Designing a minibinder against a bacterial DUF2442 domain-containing protein

Target, a DUF2442 domain-containing protein: MDQLLDVTSVRVKPDYHLELVFENGERRLFDMSSYMDKKPFIRLKPLSLFACASIDYGTVVWPGDIDIAPETLYDRSIPLG

Starting binder: SRFMIGKNELVNILKIYRDLIDPELLKQAEKAKTKEEFSKTMFKVIPQLSGHKKIRYFIRYQFKKVLALN

The predicted pose of the binder on its target:
Amino acid sequence: MDQLLDVTSVRVKPDYHLELVFENGERRLFDMSSYMDKKPFIRLKPLSLFACASIDYGTVVWPGDIDIAPETLYDRSIPLG
Amino acid sequence: SRFMIGKNELVNILKIYRDLIDPELLKQAEKAKTKEEFSKTMFKVIPQLSGHKKIRYFIRYQFKKVLALN
Repeated sequence: MDQLLDVTSVRVKPDYHLELVFENGERRLFDMSSYMDKKPFIRLKPLSLFACASIDYGTVVWPGDIDIAPETLYDRSIPLG
Repeated sequence: SRFMIGKNELVNILKIYRDLIDPELLKQAEKAKTKEEFSKTMFKVIPQLSGHKKIRYFIRYQFKKVLALN
């Protein structure tokens, strides 16, 4: 479903996973591992930087002006139960 | 229609940020006559704004408003 949902919370999980809550209340798990070898996300390989994930402007952001579109997070994640 | 007026206003906003957007997608957005056509194009435009969180958030907000018009 093509929706314009903001991310409202993020929790960093092991193995470059993100637990996400979207504004419609859906909880989803996003596997970031396939992105970690691609620009700009390769800069987040240090876990101390990856763990700095936070919410800003309706999506997940990291230090260094790194962000990911909320639609990517939604479309590529799996629902949590 | 209110949709066409709102869509054209959003296209004018997109033109401010044309350096970030594929010119062909901007042209497609301008030519769109229906919400379906406009949405298909806009979902291709929004990812081009990667790394531009403030602008992307603003455009997504305006897009939501346009989709709500009759």

All structures and binding effects described here come from computation rather than measurement.

1. Does binding go up, go down or stay flat when the binder has isoleucine in place of Tyr57 and asparagine in place of Arg60? Sharply down, in the prediction. In the starting binder, Tyr57 rests against target Tyr57 and Gly58, while Arg60 forms salt bridges with target Asp6 and Glu71 and a hydrogen bond to the backbone of target Leu5. The variant cannot be placed reliably, but short, neutral asparagine is unlikely to reproduce that network. The starting binder remains the parent sequence, the one each trial builds on until it is beaten.

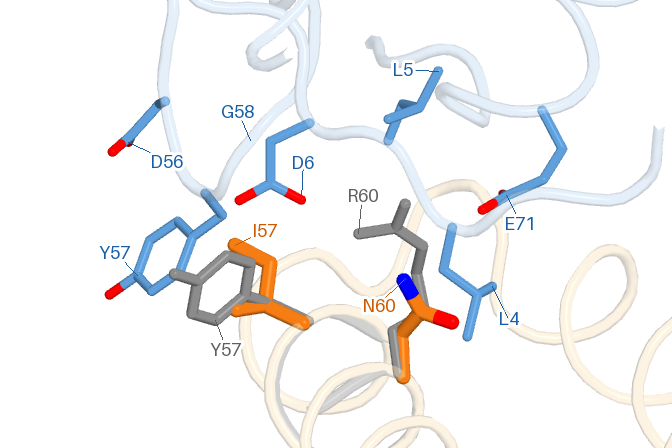
Binder Ile57 and Asn60, overlaid on the parent pose, near target Leu5, Asp6, Tyr57 and Glu71, with old side chains gray, new ones orange and target residues blue. The close-ups each come from a single predicted structure, whose polar contacts are dashed; some don't hold up in repeat predictions, and the text doesn't count them.

2. Is the binder pairing of lysine in place of Phe43 and lysine in place of Arg56 affinity-enhancing, affinity-reducing or affinity-neutral? Affinity-reducing, as modelled. The parent's Phe43 lies against target Asp2, Leu4 and Glu71, and its Arg56 pairs with target Asp67 while touching Ala69 and Pro70. No dependable pose emerges, so the cost could lie in losing the aromatic ring, arginine's broad charged group, or both.

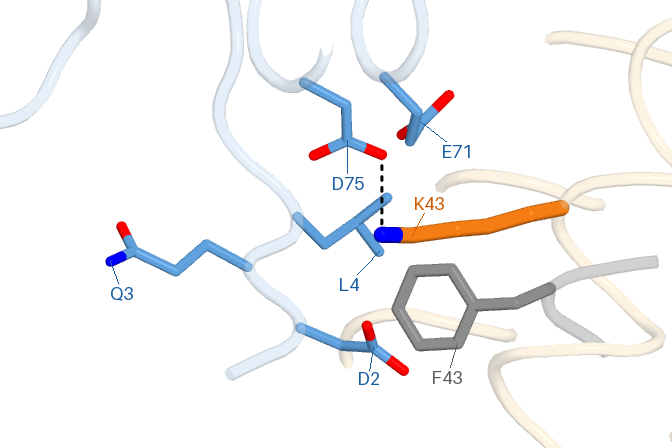
Lysine in place of binder Phe43, near target Asp2, Leu4 and Glu71.

3. With methionine in place of Leu10 and arginine in place of Leu67 in the binder, does binding go down? No, it is predicted to rise greatly. Neither leucine has a steady target contact, nor does the new methionine, but Arg67 in the binder's fourth helix hydrogen-bonds to the backbone of target Asp2. That bond, and a positive charge beside an acidic surface, plausibly explain the gain, although the mutations are not tested separately. This variant becomes the parent sequence.

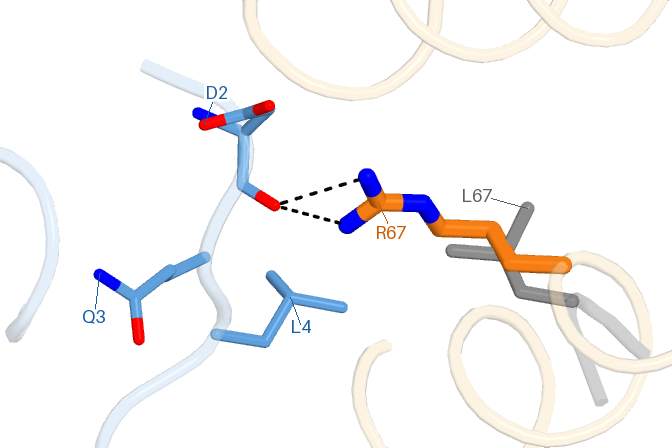
Arginine in place of binder Leu67, near target Asp2, Gln3 and Leu4.

4. Is binding worse or better when the binder has lysine in place of Arg56 and leucine in place of Arg67? Much worse, by computation, and the pose is uncertain. Leucine's side chain cannot hydrogen-bond to target Asp2, and lysine, though still positive, may engage target Asp67 less well than arginine.

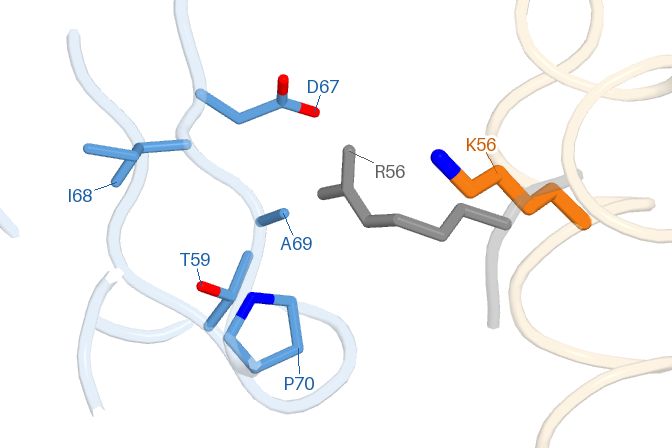
Lysine in place of binder Arg56, near target Asp67, Ala69 and Pro70.

5. Up, down or flat: how does binding respond to alanine in place of Lys53 and tyrosine in place of Lys64 in the binder? It is predicted to go far down. Alanine touches target Tyr57 and gains a backbone hydrogen bond to target Asp67, while tyrosine settles against target Gln3 and Leu4. However, the lysines' salt bridges to target Asp56, Asp6 and Glu23 disappear, as does binder Arg67's hydrogen bond. The new contacts apparently cannot repay those losses.

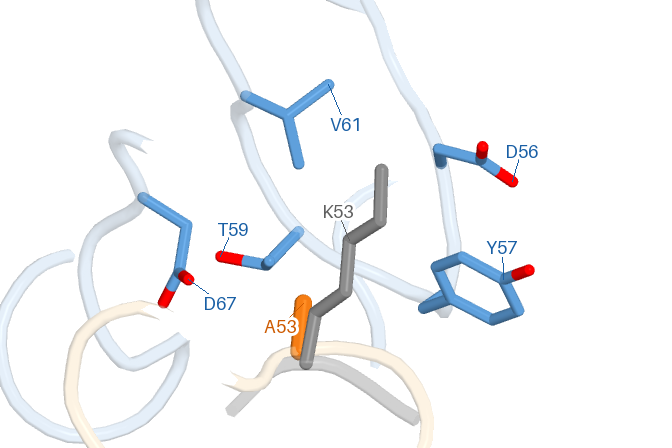
Alanine in place of binder Lys53, near target Asp56, Tyr57 and Asp67.

6. Do arginine in place of Lys53, glutamate in place of Lys54 and isoleucine in place of Arg67 enhance, reduce or preserve the binder's affinity? They reduce the predicted affinity. Binder Arg53 keeps the salt bridge to target Asp56 and adds others to Asp65 and Asp67, and binder Glu54 hydrogen-bonds to target Tyr57. Against this, the bonds from binder Arg67 to target Asp2 and from binder Gly51 to target Asp67 are lost. Extra salt bridges do not guarantee a better design.

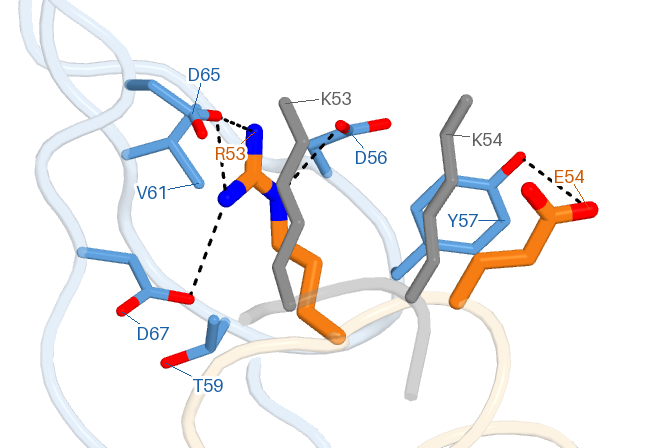
Binder mutations to Arg53 and Glu54, near target Asp56, Tyr57, Asp65 and Asp67.

7. Does binding fall when the binder carries tyrosine in place of Lys53, histidine in place of Phe63 and arginine in place of Lys64? Yes, modelled binding falls steeply. With no trustworthy pose, the reasons are inferred: tyrosine cannot keep the salt bridge to target Asp56, and histidine is a more polar partner for target Leu4 than phenylalanine.

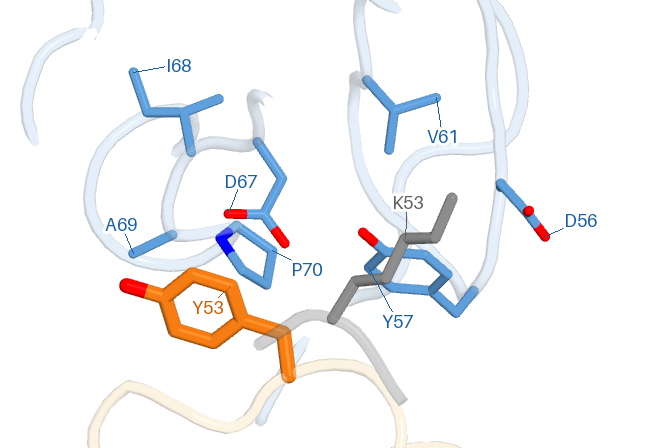
Tyrosine in place of binder Lys53, near target Asp56, Tyr57 and Asp67.

8. Is the binder worse or better with leucine in place of Tyr57 and glutamate in place of Arg67? Its predicted binding is far worse, with no clear placement on the target. Leucine removes the ring that meets target Tyr57, and glutamate swaps a hydrogen-bond donor for a negative charge that target Asp2 may repel.

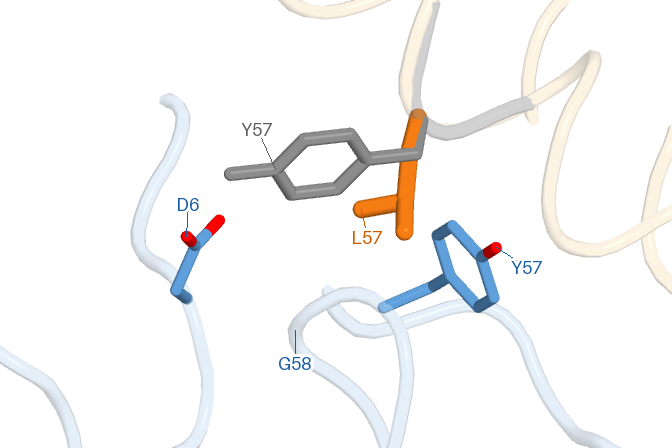
Leucine in place of binder Tyr57, overlaid on the parent pose, near target Tyr57 and Gly58.

9. Does binding move up, move down or stay flat with histidine in place of both Arg56 and Arg67 in the binder? Down by a wide margin, as computed. The pose is unresolved, but histidine is shorter than arginine and mostly uncharged, so it probably sustains neither the salt bridge to target Asp67 nor the reach to target Asp2.

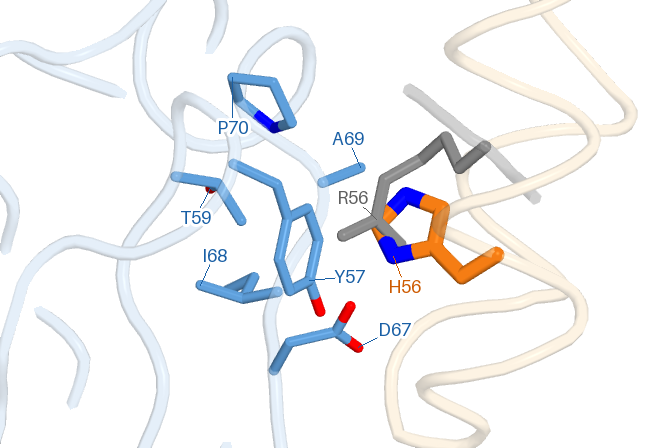
Histidine in place of binder Arg56, near target Asp67, Ala69 and Pro70.

10. How would you categorise the effect on affinity of isoleucine in place of both Val11 and Ser50, plus methionine in place of Arg67, in the binder? Affinity-reducing, in the prediction. In the binder's loop, Ile50 trades serine's hydrogen bond to the backbone of target Asp67 for nonpolar contact with target Pro40 and Phe41. Binder His52 and Lys53 gain backbone bonds to target Asp67, and binder position 11 still has no steady contact. Losing the bond to target Asp2, and binder Lys64's salt bridge to target Glu23, may outweigh the gains.

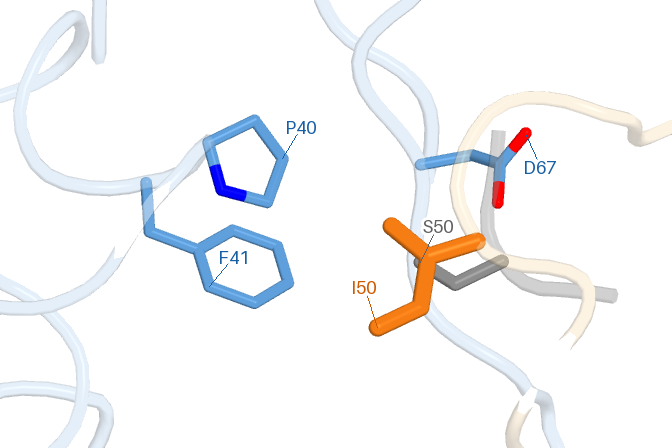
Isoleucine in place of binder Ser50, near target Pro40, Phe41 and Asp67.

11. Does binding drop when the binder has glutamate in place of both Phe43 and Ile46, and alanine in place of Lys53? Yes, a large drop is predicted. Binder Glu43 loses the ring's contacts, Glu46 brings its negative charge close to target Glu71, and binder Ala53 gives up the salt bridge to target Asp56. Each change makes the binder more negative, which probably suits this acidic site poorly.

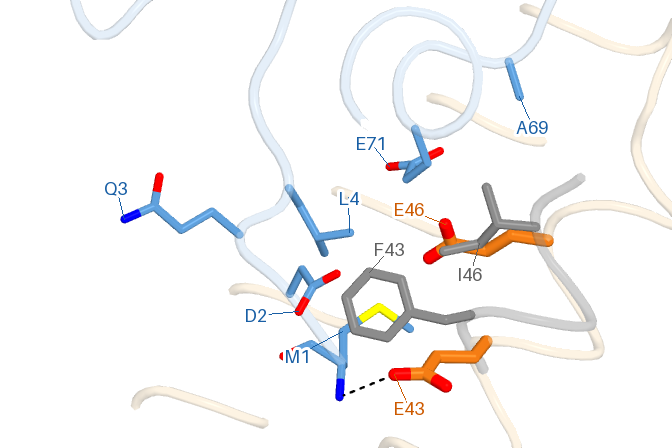
Binder mutations to Glu43 and Glu46, near target Asp2, Leu4 and Glu71.

12. Is binding worse or better with leucine in place of Phe43, phenylalanine in place of Lys53 and valine in place of Arg60 in the binder? Much worse, as modelled, and no reliable complex emerges. Nonpolar side chains cannot replace the salt bridges to target Asp56, Asp6 and Glu71, and leucine may fill less space beside target Leu4.

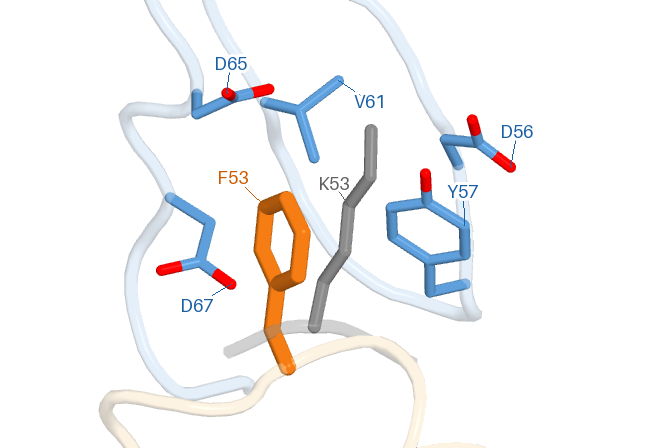
Phenylalanine in place of binder Lys53, near target Asp56, Tyr57 and Asp67.

13. Up, down or flat: where does binding go when the binder has leucine in place of both Arg2 and Ala29, and isoleucine in place of Ser50? Strongly up, in the prediction. As in trial 10, the isoleucine nestles against target Pro40 and Phe41, binder His52 and Lys53 gain backbone bonds to target Asp67, and the bridge to target Glu23 goes. This time binder Arg67 is kept, which may let the loop contacts pay off. Neither leucine steadily touches the target, so contacts cannot explain any share they have. This variant becomes the parent sequence.

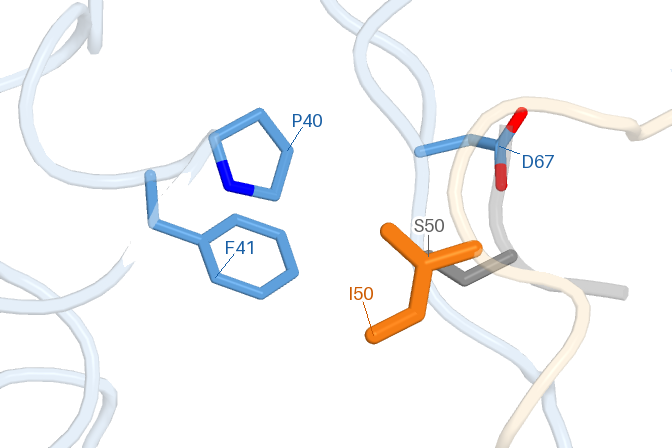
Isoleucine in place of binder Ser50, near target Pro40, Phe41 and Asp67.

14. Is the binder's affinity enhanced, reduced or unchanged by lysine in place of Ile46, tyrosine in place of Lys54 and valine in place of Arg56? Predicted affinity is greatly reduced. The parent's Ile46 only grazes the target, and its Lys54 leans on target Tyr57. Valine's inability to form a salt bridge with target Asp67 is a likely cause, though the pose is too uncertain to tell.

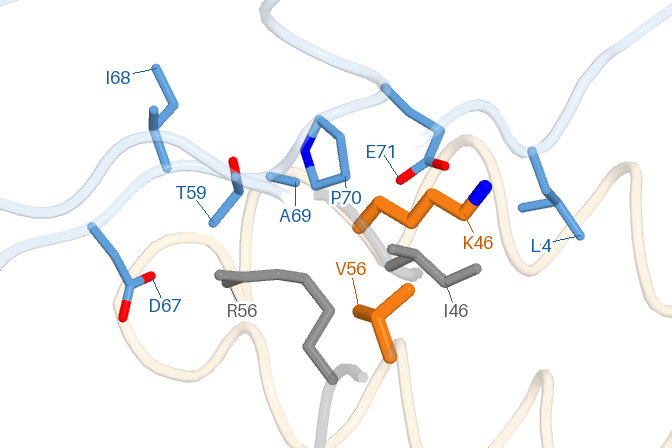
Binder mutations to Lys46 and Val56, overlaid on the parent pose, near target Leu4, Asp67, Ala69 and Glu71.

15. Does binding decline with lysine in place of Phe43, alanine in place of Pro47 and methionine in place of Arg67 in the binder? Yes, computed binding declines. The lysine finds a salt bridge with target Asp75, both it and the methionine touch target Met1, and alanine, like proline, only brushes the surface. These contacts seem not to offset losing the ring against target Leu4, the bond to target Asp2 and binder Lys64's bridge to target Asp6.

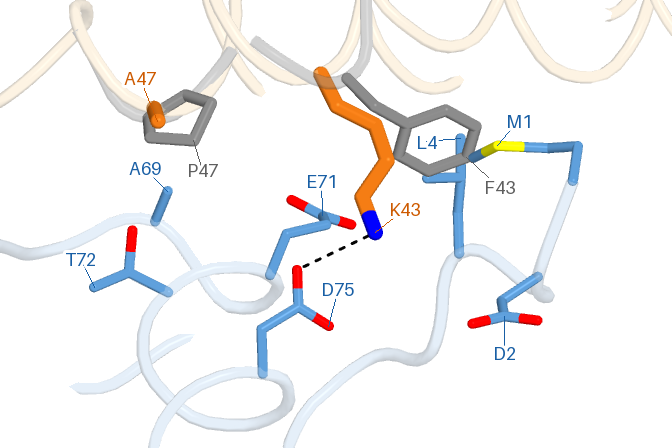
Binder mutations to Lys43 and Ala47, near target Met1, Glu71, Thr72 and Asp75.

16. Is binding worse or better when the binder has proline in place of Ile16, phenylalanine in place of Leu49 and serine in place of Ile50? Far worse, as predicted. Serine gives up the contact with target Pro40 and Phe41, binder His52 and Lys53 lose their backbone bonds to target Asp67, and phenylalanine finds no steady partner. This supports a role for binder Ile50, although proline may also disrupt the binder's first helix.

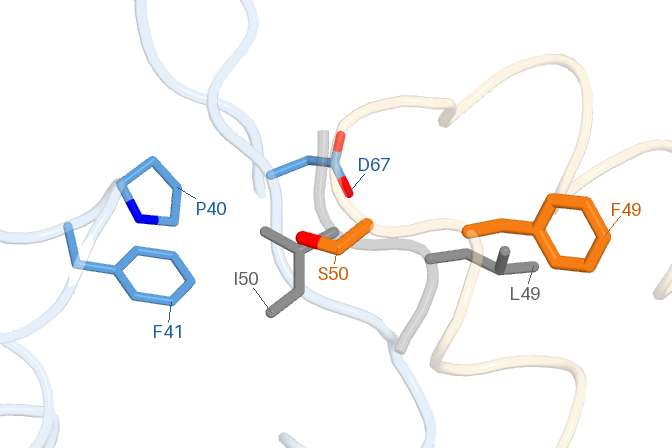
Binder mutations to Phe49 and Ser50, near target Pro40, Phe41 and Asp67.

17. Is binding up, down or flat with glutamate in place of Leu49, histidine in place of Lys54 and glutamine in place of Lys64 in the binder? Far down in the model, which cannot settle on a pose. Glutamine cannot keep lysine's salt bridge to target Asp6, and glutamate adds negative charge where leucine skims target Asp67. A poorer charge match is the probable reason.

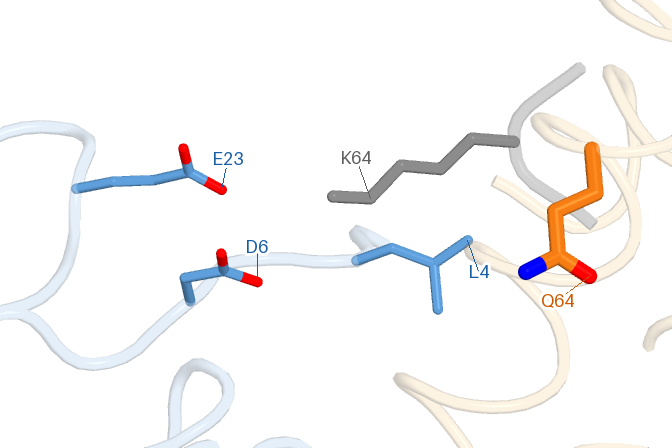
Glutamine in place of binder Lys64, overlaid on the parent pose, near target Leu4, Asp6 and Glu23.

18. Are tyrosine in place of Phe43, histidine in place of Pro47 and asparagine in place of Arg67 enhancing, reducing or neutral for the binder's affinity? Strongly reducing, by computation. Tyrosine hydrogen-bonds to target Asp75 and histidine to target Thr72, but asparagine loses the bond to target Asp2, and binder Ile50 slips off target Phe41. The new polar contacts, which must compete with water, may be worth less than those lost.

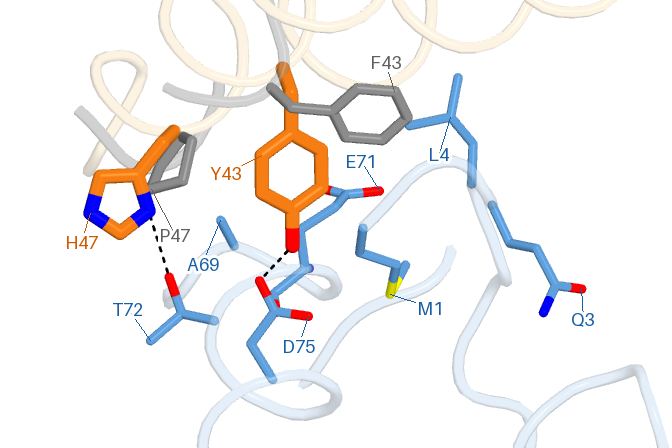
Binder mutations to Tyr43 and His47, near target Leu4, Glu71, Thr72 and Asp75.

The best design comes from trial 13 and is predicted to bind far better than the starting binder. It carries Met10 and Arg67 from trial 3, together with Leu2, Leu29 and Ile50.

Final binder: SLFMIGKNEMVNILKIYRDLIDPELLKQLEKAKTKEEFSKTMFKVIPQLIGHKKIRYFIRYQFKKVRALN

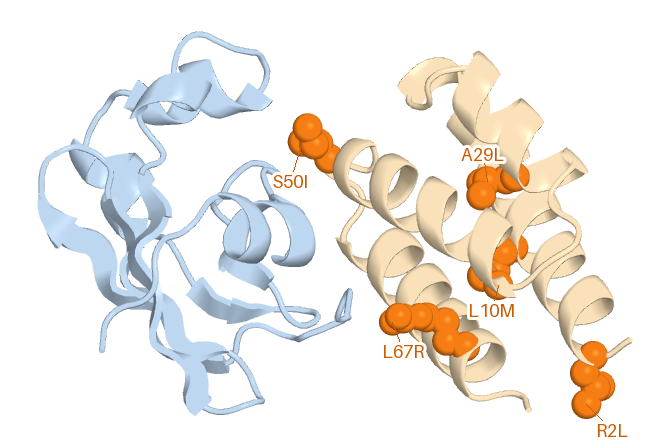
The final complex, with the target pale blue, the binder pale orange and side chains that differ from the start as orange spheres.

The predictions favor a binder that meets this acidic target with long, positive side chains along its fourth helix: Lys53 for target Asp56, Arg56 for target Asp67, Arg60 for target Asp6 and Glu71, Lys64 for target Asp6, and Arg67 for the backbone of target Asp2. They also favor aromatic or nonpolar packing, with binder Phe43 and Phe63 on target Leu4, binder Tyr57 on target Tyr57, and binder Ile50 on target Pro40 and Phe41, beside a stretch of binder backbone that bonds to target Asp67.

Because every trial combines mutations, these individual preferences are inferences. Taken together, the predictions argue against shortening or neutralising the positive side chains, placing glutamate near the target's acids, and giving up established packing or the bond to target Asp2 for new contacts elsewhere.